Substitutions in a nanobody designed against a VapC toxin family PIN domain ribonuclease

The target is a VapC toxin family PIN domain ribonuclease from Synechococcus sp. HK01-R.

Target sequence: MCPAPDGLLGVTPLAIGDLILVEVMQGFRHDRDGATARHLFRSLPLLPMLDGSNAWKAADNYRQLRRRGITVRKTIDGIIATACIEANLPLLFSDRDFQPYVEHLGLVAA

Starting nanobody, numbered sequentially along the chain: EVQLVESGGGLVQAGGSLRLSCVASGITIADNTLAWYRQPPGNERDWVATILNPYTSYADSVKGRFTVSRDNAKNTLYLQMNSLEPEDTATYYCWDFTNRIWGQGTLVTVSS

A model of the two together, with the target as the first chain:
Amino acid sequence: MCPAPDGLLGVTPLAIGDLILVEVMQGFRHDRDGATARHLFRSLPLLPMLDGSNAWKAADNYRQLRRRGITVRKTIDGIIATACIEANLPLLFSDRDFQPYVEHLGLVAA
Amino acid sequence: EVQLVESGGGLVQAGGSLRLSCVASGITIADNTLAWYRQPPGNERDWVATILNPYTSYADSVKGRFTVSRDNAKNTLYLQMNSLEPEDTATYYCWDFTNRIWGQGTLVTVSS
Repeated sequence: MCPAPDGLLGVTPLAIGDLILVEVMQGFRHDRDGATARHLFRSLPLLPMLDGSNAWKAADNYRQLRRRGITVRKTIDGIIATACIEANLPLLFSDRDFQPYVEHLGLVAA
Repeated sequence: EVQLVESGGGLVQAGGSLRLSCVASGITIADNTLAWYRQPPGNERDWVATILNPYTSYADSVKGRFTVSRDNAKNTLYLQMNSLEPEDTATYYCWDFTNRIWGQGTLVTVSS
């Protein structure tokens, strides 16, 4: 790995959304099993993903996809995608459920 | 052609203040999610502060002392640093999460 110009050592910084943090951390059975993840996430910027404005927009985005014949299975995916669209933030994802937001609603995949 | 340029670094006594600026050219950073990072000598780059409209957030080590802000008309991100400590000595970088680009860095040295 070559160092990036200007002193960056090839590391791309990450941030974590508050709703994404909930999804990840709720999956641990015992507090000690999540301790490594908790430690890592405390070092990252934590970004709020839902507010009154984004709630309206998430509902609108769901309706737009439905009109295109696309069923959004999880409301939280719509909220996450909408927050990233509105903040001009790329989203790092592997879940195919985000793909319609990339294709139709302006979500940028990281 | 696209770059972020930090300025305002320098040598300051402990307890002093500095204001850093990050000016964008070739892109517009208005309403983008932007951050400040710092790299102390011989160490990794650490997160300092993030601005996401309308929210700001800060690393625990700088809360209450540093304020991130922006002026969209000037295409500029700011970091106001007060009550500086020797541990704040680092090269400070701006980062644009939206466009995924780094600034060049500005050195801040805090002497006791």

All structures and binding effects described here are computational predictions, not measurements.

Design 1 changes N to G at binder position 53, in CDR2, and computed binding goes up. Neither residue keeps a lasting contact with the target, so contacts do not explain the gain, although glycine may let the loop adopt a more suitable backbone conformation. This design becomes the parent, on which further substitutions are made.

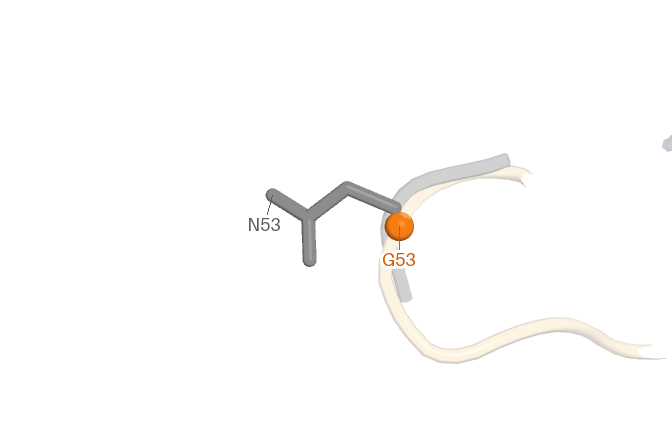
N to G at position 53, with no target residue near enough to draw; close-ups show the old side chain in gray, the new one in orange and target residues in blue. Only one of the repeated predictions is pictured each time, with dashes for its possible hydrogen bonds; the text follows the consensus of the predictions, so the two can differ.

In design 2, R to P at position 100 of CDR3 is expected to reduce affinity. The parent's R100 rests against target P90, whereas the variant cannot be placed reliably on the target. Proline removes a long, charged side chain and restricts the backbone, and either change could be responsible. R100 stays.

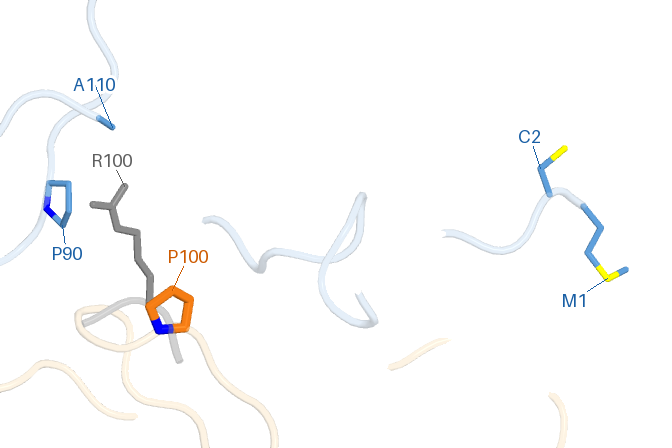
R to P at position 100, with target M1, C2, P90 and A110.

Computed binding goes down sharply in design 3, which has S to Y at position 57 of CDR2. The small serine only grazes target L46, and with tyrosine the model finds no dependable binding arrangement. There may be too little room here for an aromatic ring. The parent is unchanged.

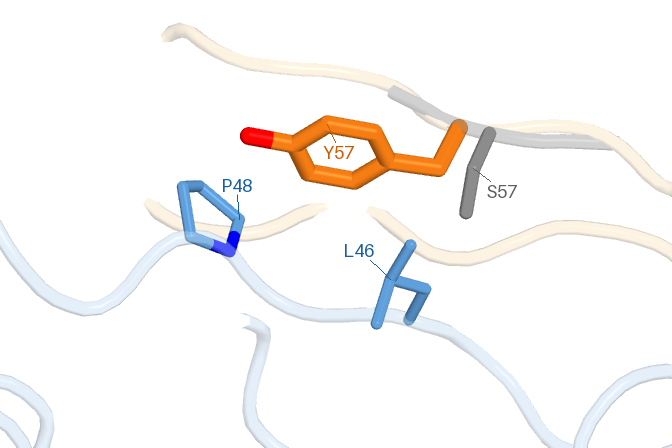
S to Y at position 57, with target L46 and P48.

Design 4 introduces L to Y at position 52, also in CDR2, and is expected to enhance affinity. Leucine makes only glancing contact with target L47, P48 and A87. Tyrosine lies against all three and forms a hydrogen bond to the P48 backbone, which suggests that this patch suits a larger nonpolar surface with a polar tip. Elsewhere, binder T33 gains a hydrogen bond to the backbone of target A87, and binder R100 loses contact with target P90. Y52 is carried forward.

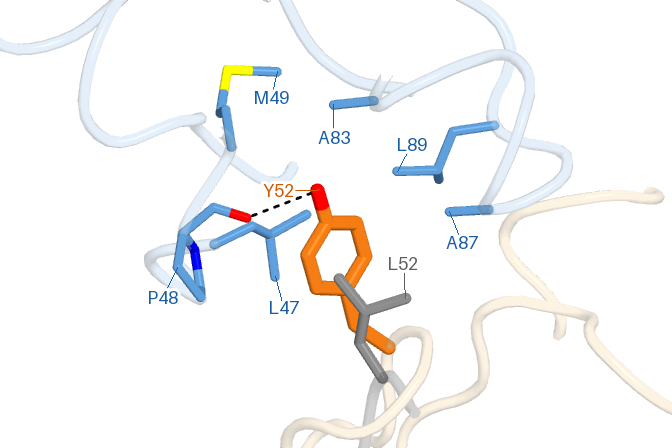
L to Y at position 52, with target L47, P48, A87 and nearby residues.

With T to Y at position 33 of CDR1, computed binding goes up in design 5. Threonine touches target L89 and hydrogen bonds to the A87 backbone. Tyrosine spans target L47, P48, A87 and L89 and bonds to the P48 backbone instead. The nanobody shifts on the target, and binder Y52 gives up L47, A87 and its own bond to P48 while gaining a hydrogen bond to target D51. Binder D60 forms a salt bridge with target R42, and the backbone of binder T98 bonds to target N88. Y33 thus takes over much of the patch that Y52 occupied, and the benefit may come from the whole rearrangement. This is the new parent.

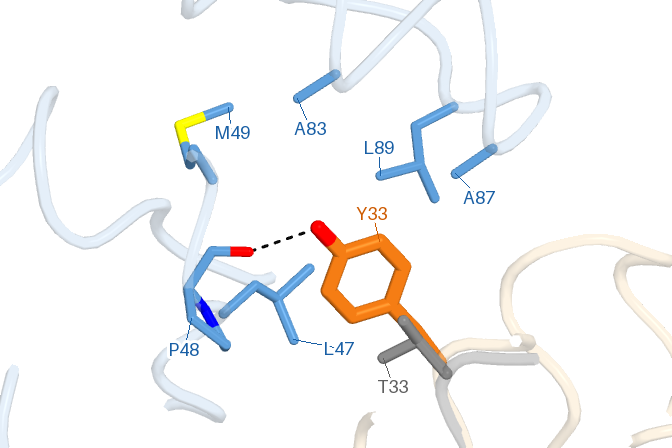
T to Y at position 33, with the old binder overlaid on the new pose and target L47, P48, A87 and L89 among the residues drawn.

Design 6, A to S at position 30 of CDR1, leaves computed binding about the same. Neither side chain engages the target consistently, so the added hydroxyl has no evident partner there. A30 is retained.

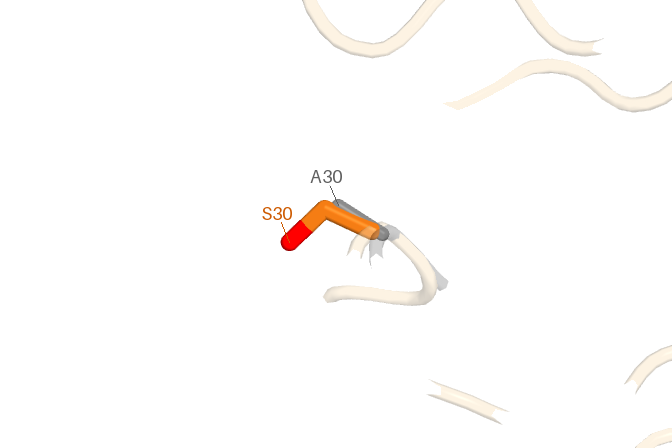
A to S at position 30, with no target residue near enough to draw.

In design 7, R to L at position 100 is expected to reduce affinity greatly. In this parent, R100 hydrogen bonds to the backbone of target N88 and lies against P90. Leucine holds neither contact, and the backbone bond from binder T98 to target N88 also disappears. A purely nonpolar side chain cannot donate a hydrogen bond, which probably contributes to the loss. The substitution is dropped.

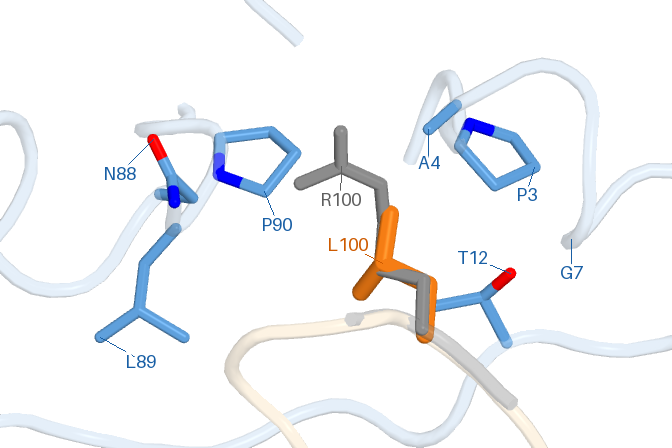
R to L at position 100, with target N88, L89, P90 and nearby residues.

Design 8 changes T to N at position 98 of CDR3, and computed binding goes up. T98 hydrogen bonds to the backbone of target A87 and, through its own backbone, to target N88. Asparagine simply rests against A87. Since hydrogen bonds are lost, the contacts do not account for the improvement. N98 joins the parent.

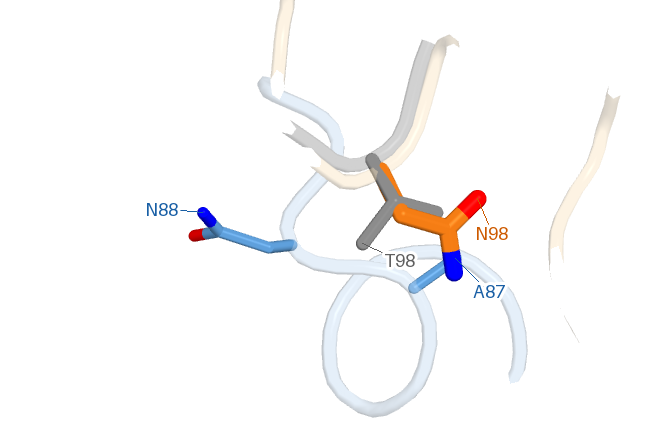
T to N at position 98, with target A87 and N88.

For design 9, with Y to I at position 33, computed binding goes down. Of the four target residues that tyrosine covers, isoleucine reaches only L47, and the hydrogen bond to the P48 backbone is gone. Binder F97 also loses contact with target L47. Nonpolar character alone seems insufficient without the ring's reach and its hydroxyl. Y33 is kept.

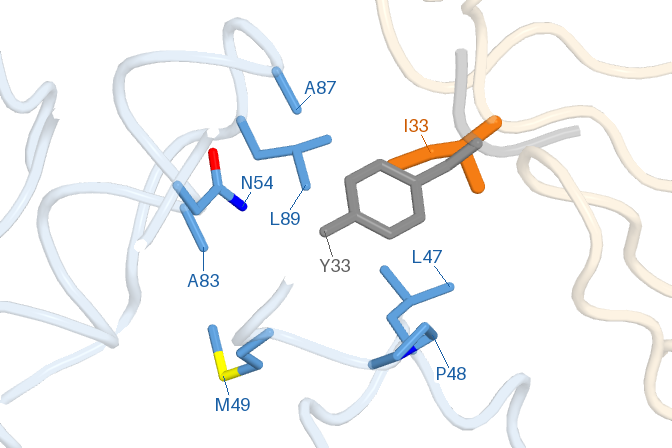
Y to I at position 33, with target L47, P48, A87, L89 and nearby residues.

Design 10 restores the starting residue with Y to T at position 33, a substitution expected to reduce affinity. Threonine contacts only target L89, and the nanobody shifts. Binder Y52 regains target L47, binder Y55 replaces Y52 as the partner of target D51, and binder N98 bonds to the backbone of target A87. Meanwhile, binder W47 loses target S43 and binder F97 loses target L47. The new contacts apparently cannot make up for the tyrosine, and the parent stands.

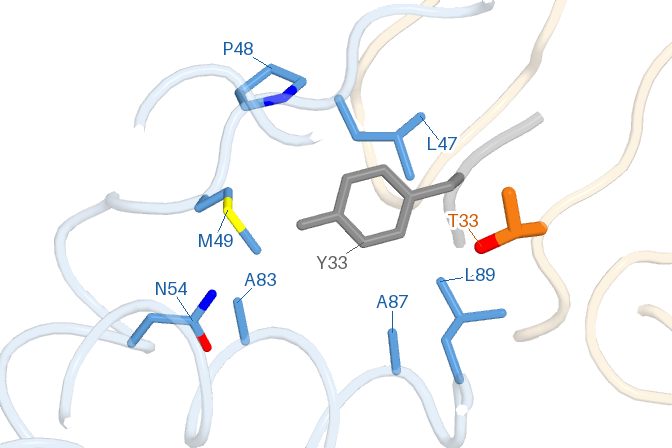
Y to T at position 33, with target L47, P48, A87, L89 and nearby residues.

Computed binding is essentially unchanged by R to K at position 100 in design 11. Lysine preserves the hydrogen bond from arginine to the backbone of target N88 and also touches P90. Both side chains are long, positively charged donors, which may be why they are interchangeable here. The parent keeps R100.

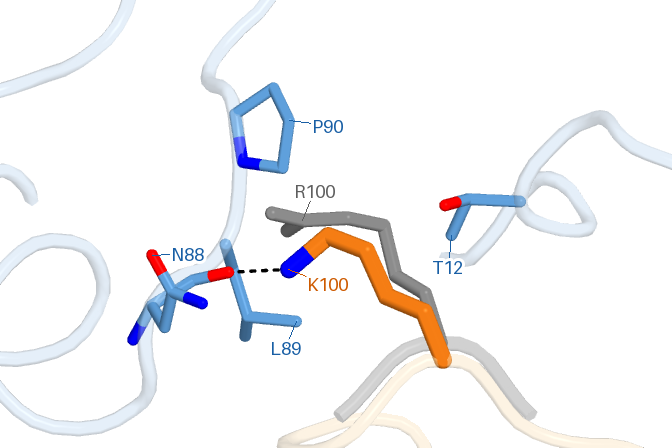
R to K at position 100, with target T12, N88, L89 and P90.

Design 12 has R to D at position 100, and computed binding goes down steeply. Arginine bonds to the backbone of target N88, but the aspartate variant yields no trustworthy model of the complex. Aspartate is short, negative and normally unable to donate a side-chain hydrogen bond. Taken with proline, leucine and lysine, it suggests a need for a long, positive donor. D100 is not adopted.

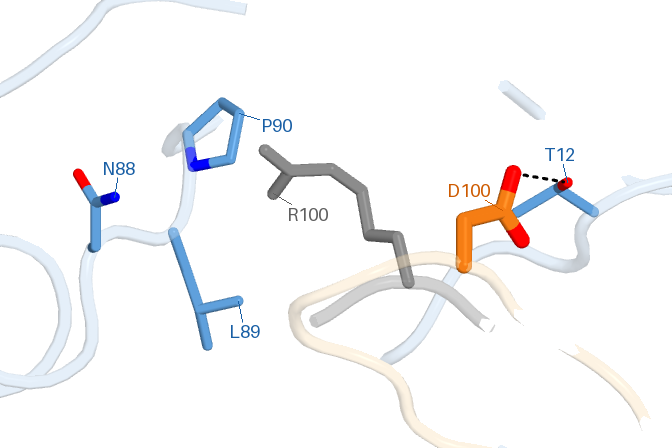
R to D at position 100, with target T12, N88, L89 and P90.

In design 13, F to I at position 97 of CDR3 is expected to reduce affinity substantially. Phenylalanine bridges target A15, P45, L47 and L89, nonpolar residues from three separate stretches of the chain. Isoleucine retains only L89, although binder Y37 gains contact with target P45. The smaller, branched side chain probably leaves this hydrophobic site underfilled. F97 remains.

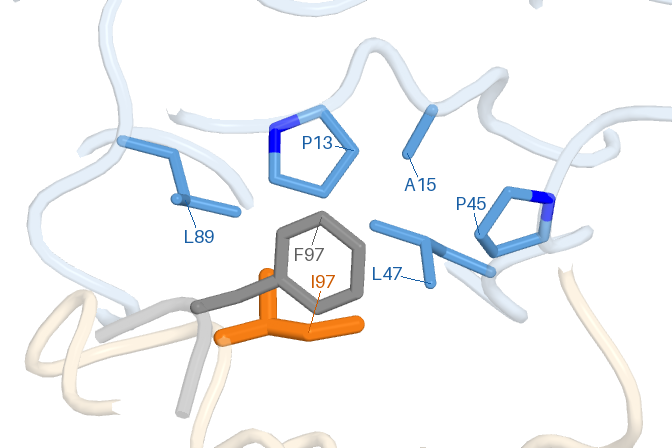
F to I at position 97, with target P13, A15, P45, L47 and L89.

Design 14 combines two CDR2 substitutions, T to L at position 50 and S to N at position 57, and together they are expected to enhance affinity. T50 only skims target P45, L46 and L47, whereas leucine sits firmly against P45 and L47. N57, like serine, just brushes target L46. Binder W47 loses target S43, and binder F97 loses target L47. Better nonpolar packing at position 50 is a plausible explanation, but neither substitution is tested alone, so the gain belongs to the pair. Both enter the parent.

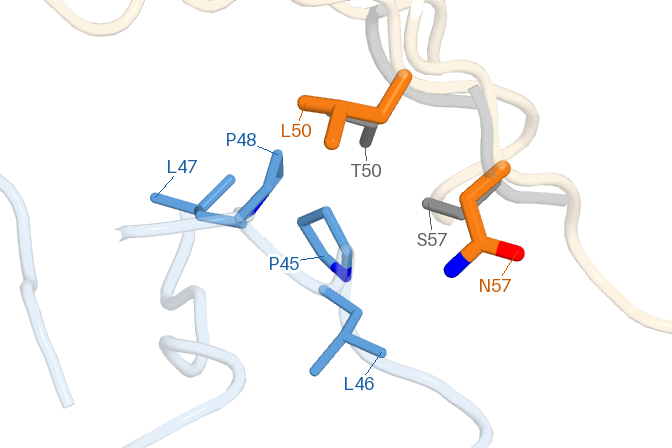
T to L at position 50 and S to N at position 57, with target P45, L46, L47 and P48.

Computed binding goes down when design 15 substitutes W to V at position 95 of CDR3. Tryptophan lies against target P13, which valine scarcely reaches. Binder F97 picks up P13 but loses target L89. Aromatic faces pair well with proline rings, and valine likely offers too little surface. W95 is retained.

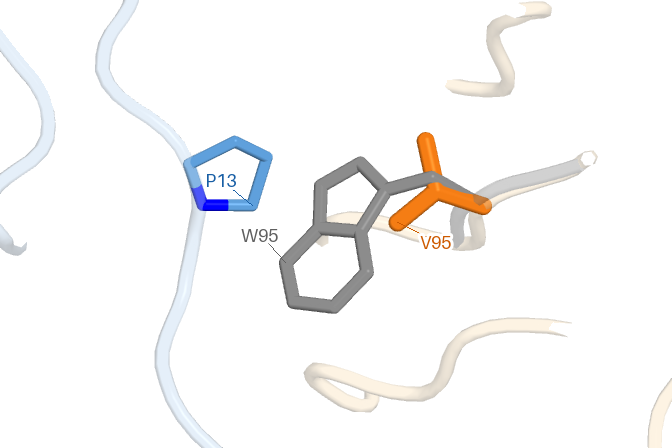
W to V at position 95, with target P13.

Design 16, with W to D at position 95, is expected to reduce affinity by a wide margin. The contact with target P13 vanishes, and aspartate finds no stable partner. Binder F97 trades target L89 for L47, binder L50 loses target P45, and binder W102 loses its hydrogen bond to the backbone of target V11. Placing a charge beside a nonpolar surface may explain why aspartate fares worse than valine. The parent is unchanged.

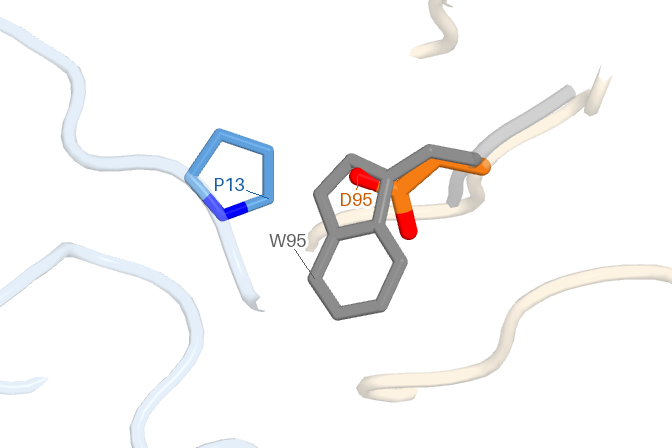
W to D at position 95, with target P13.

The best design overall is design 14, with computed binding far above that of the starting nanobody and a confidently modelled interface. It carries Y33, L50, Y52, G53, N57 and N98.

Final sequence: EVQLVESGGGLVQAGGSLRLSCVASGITIADNYLAWYRQPPGNERDWVALIYGPYTNYADSVKGRFTVSRDNAKNTLYLQMNSLEPEDTATYYCWDFNNRIWGQGTLVTVSS

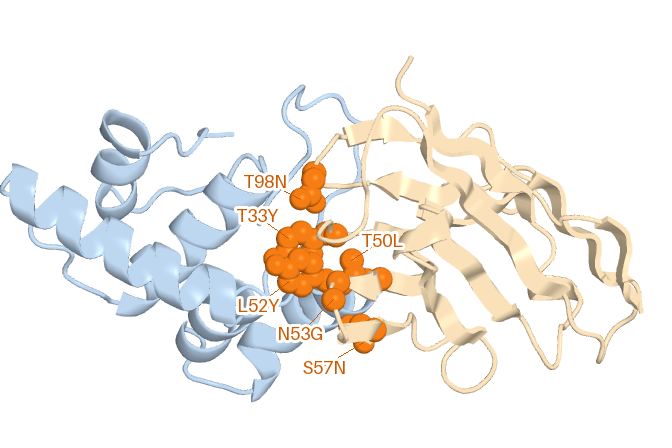
The final complex, with the target in pale blue, the binder in pale orange and the side chains that differ from the start as orange spheres.

The predictions favor a binder that covers this target's mostly nonpolar loops with large side chains, especially aromatic ones. The best-supported choices are tyrosine at position 33 across target L47, P48, A87 and L89, phenylalanine at 97 against target A15, P45 and L89, and tryptophan at 95 on target P13. Polar contacts accompany this packing, with tyrosine at 52 reaching target D51 and arginine or lysine at 100 bonding to the backbone of target N88. Leucine at 50, against target P45 and L47, is favored together with asparagine at 57. Glycine at 53 and asparagine at 98 are also preferred, for reasons the contacts leave open. Binder Y37, W47, Y55, D60 and W102 contribute modelled contacts, but their preferences are untested. The predictions argue against smaller side chains at 33, 95 and 97, particularly aspartate at 95, against a bulky tyrosine at 57, and against proline, leucine or aspartate at 100.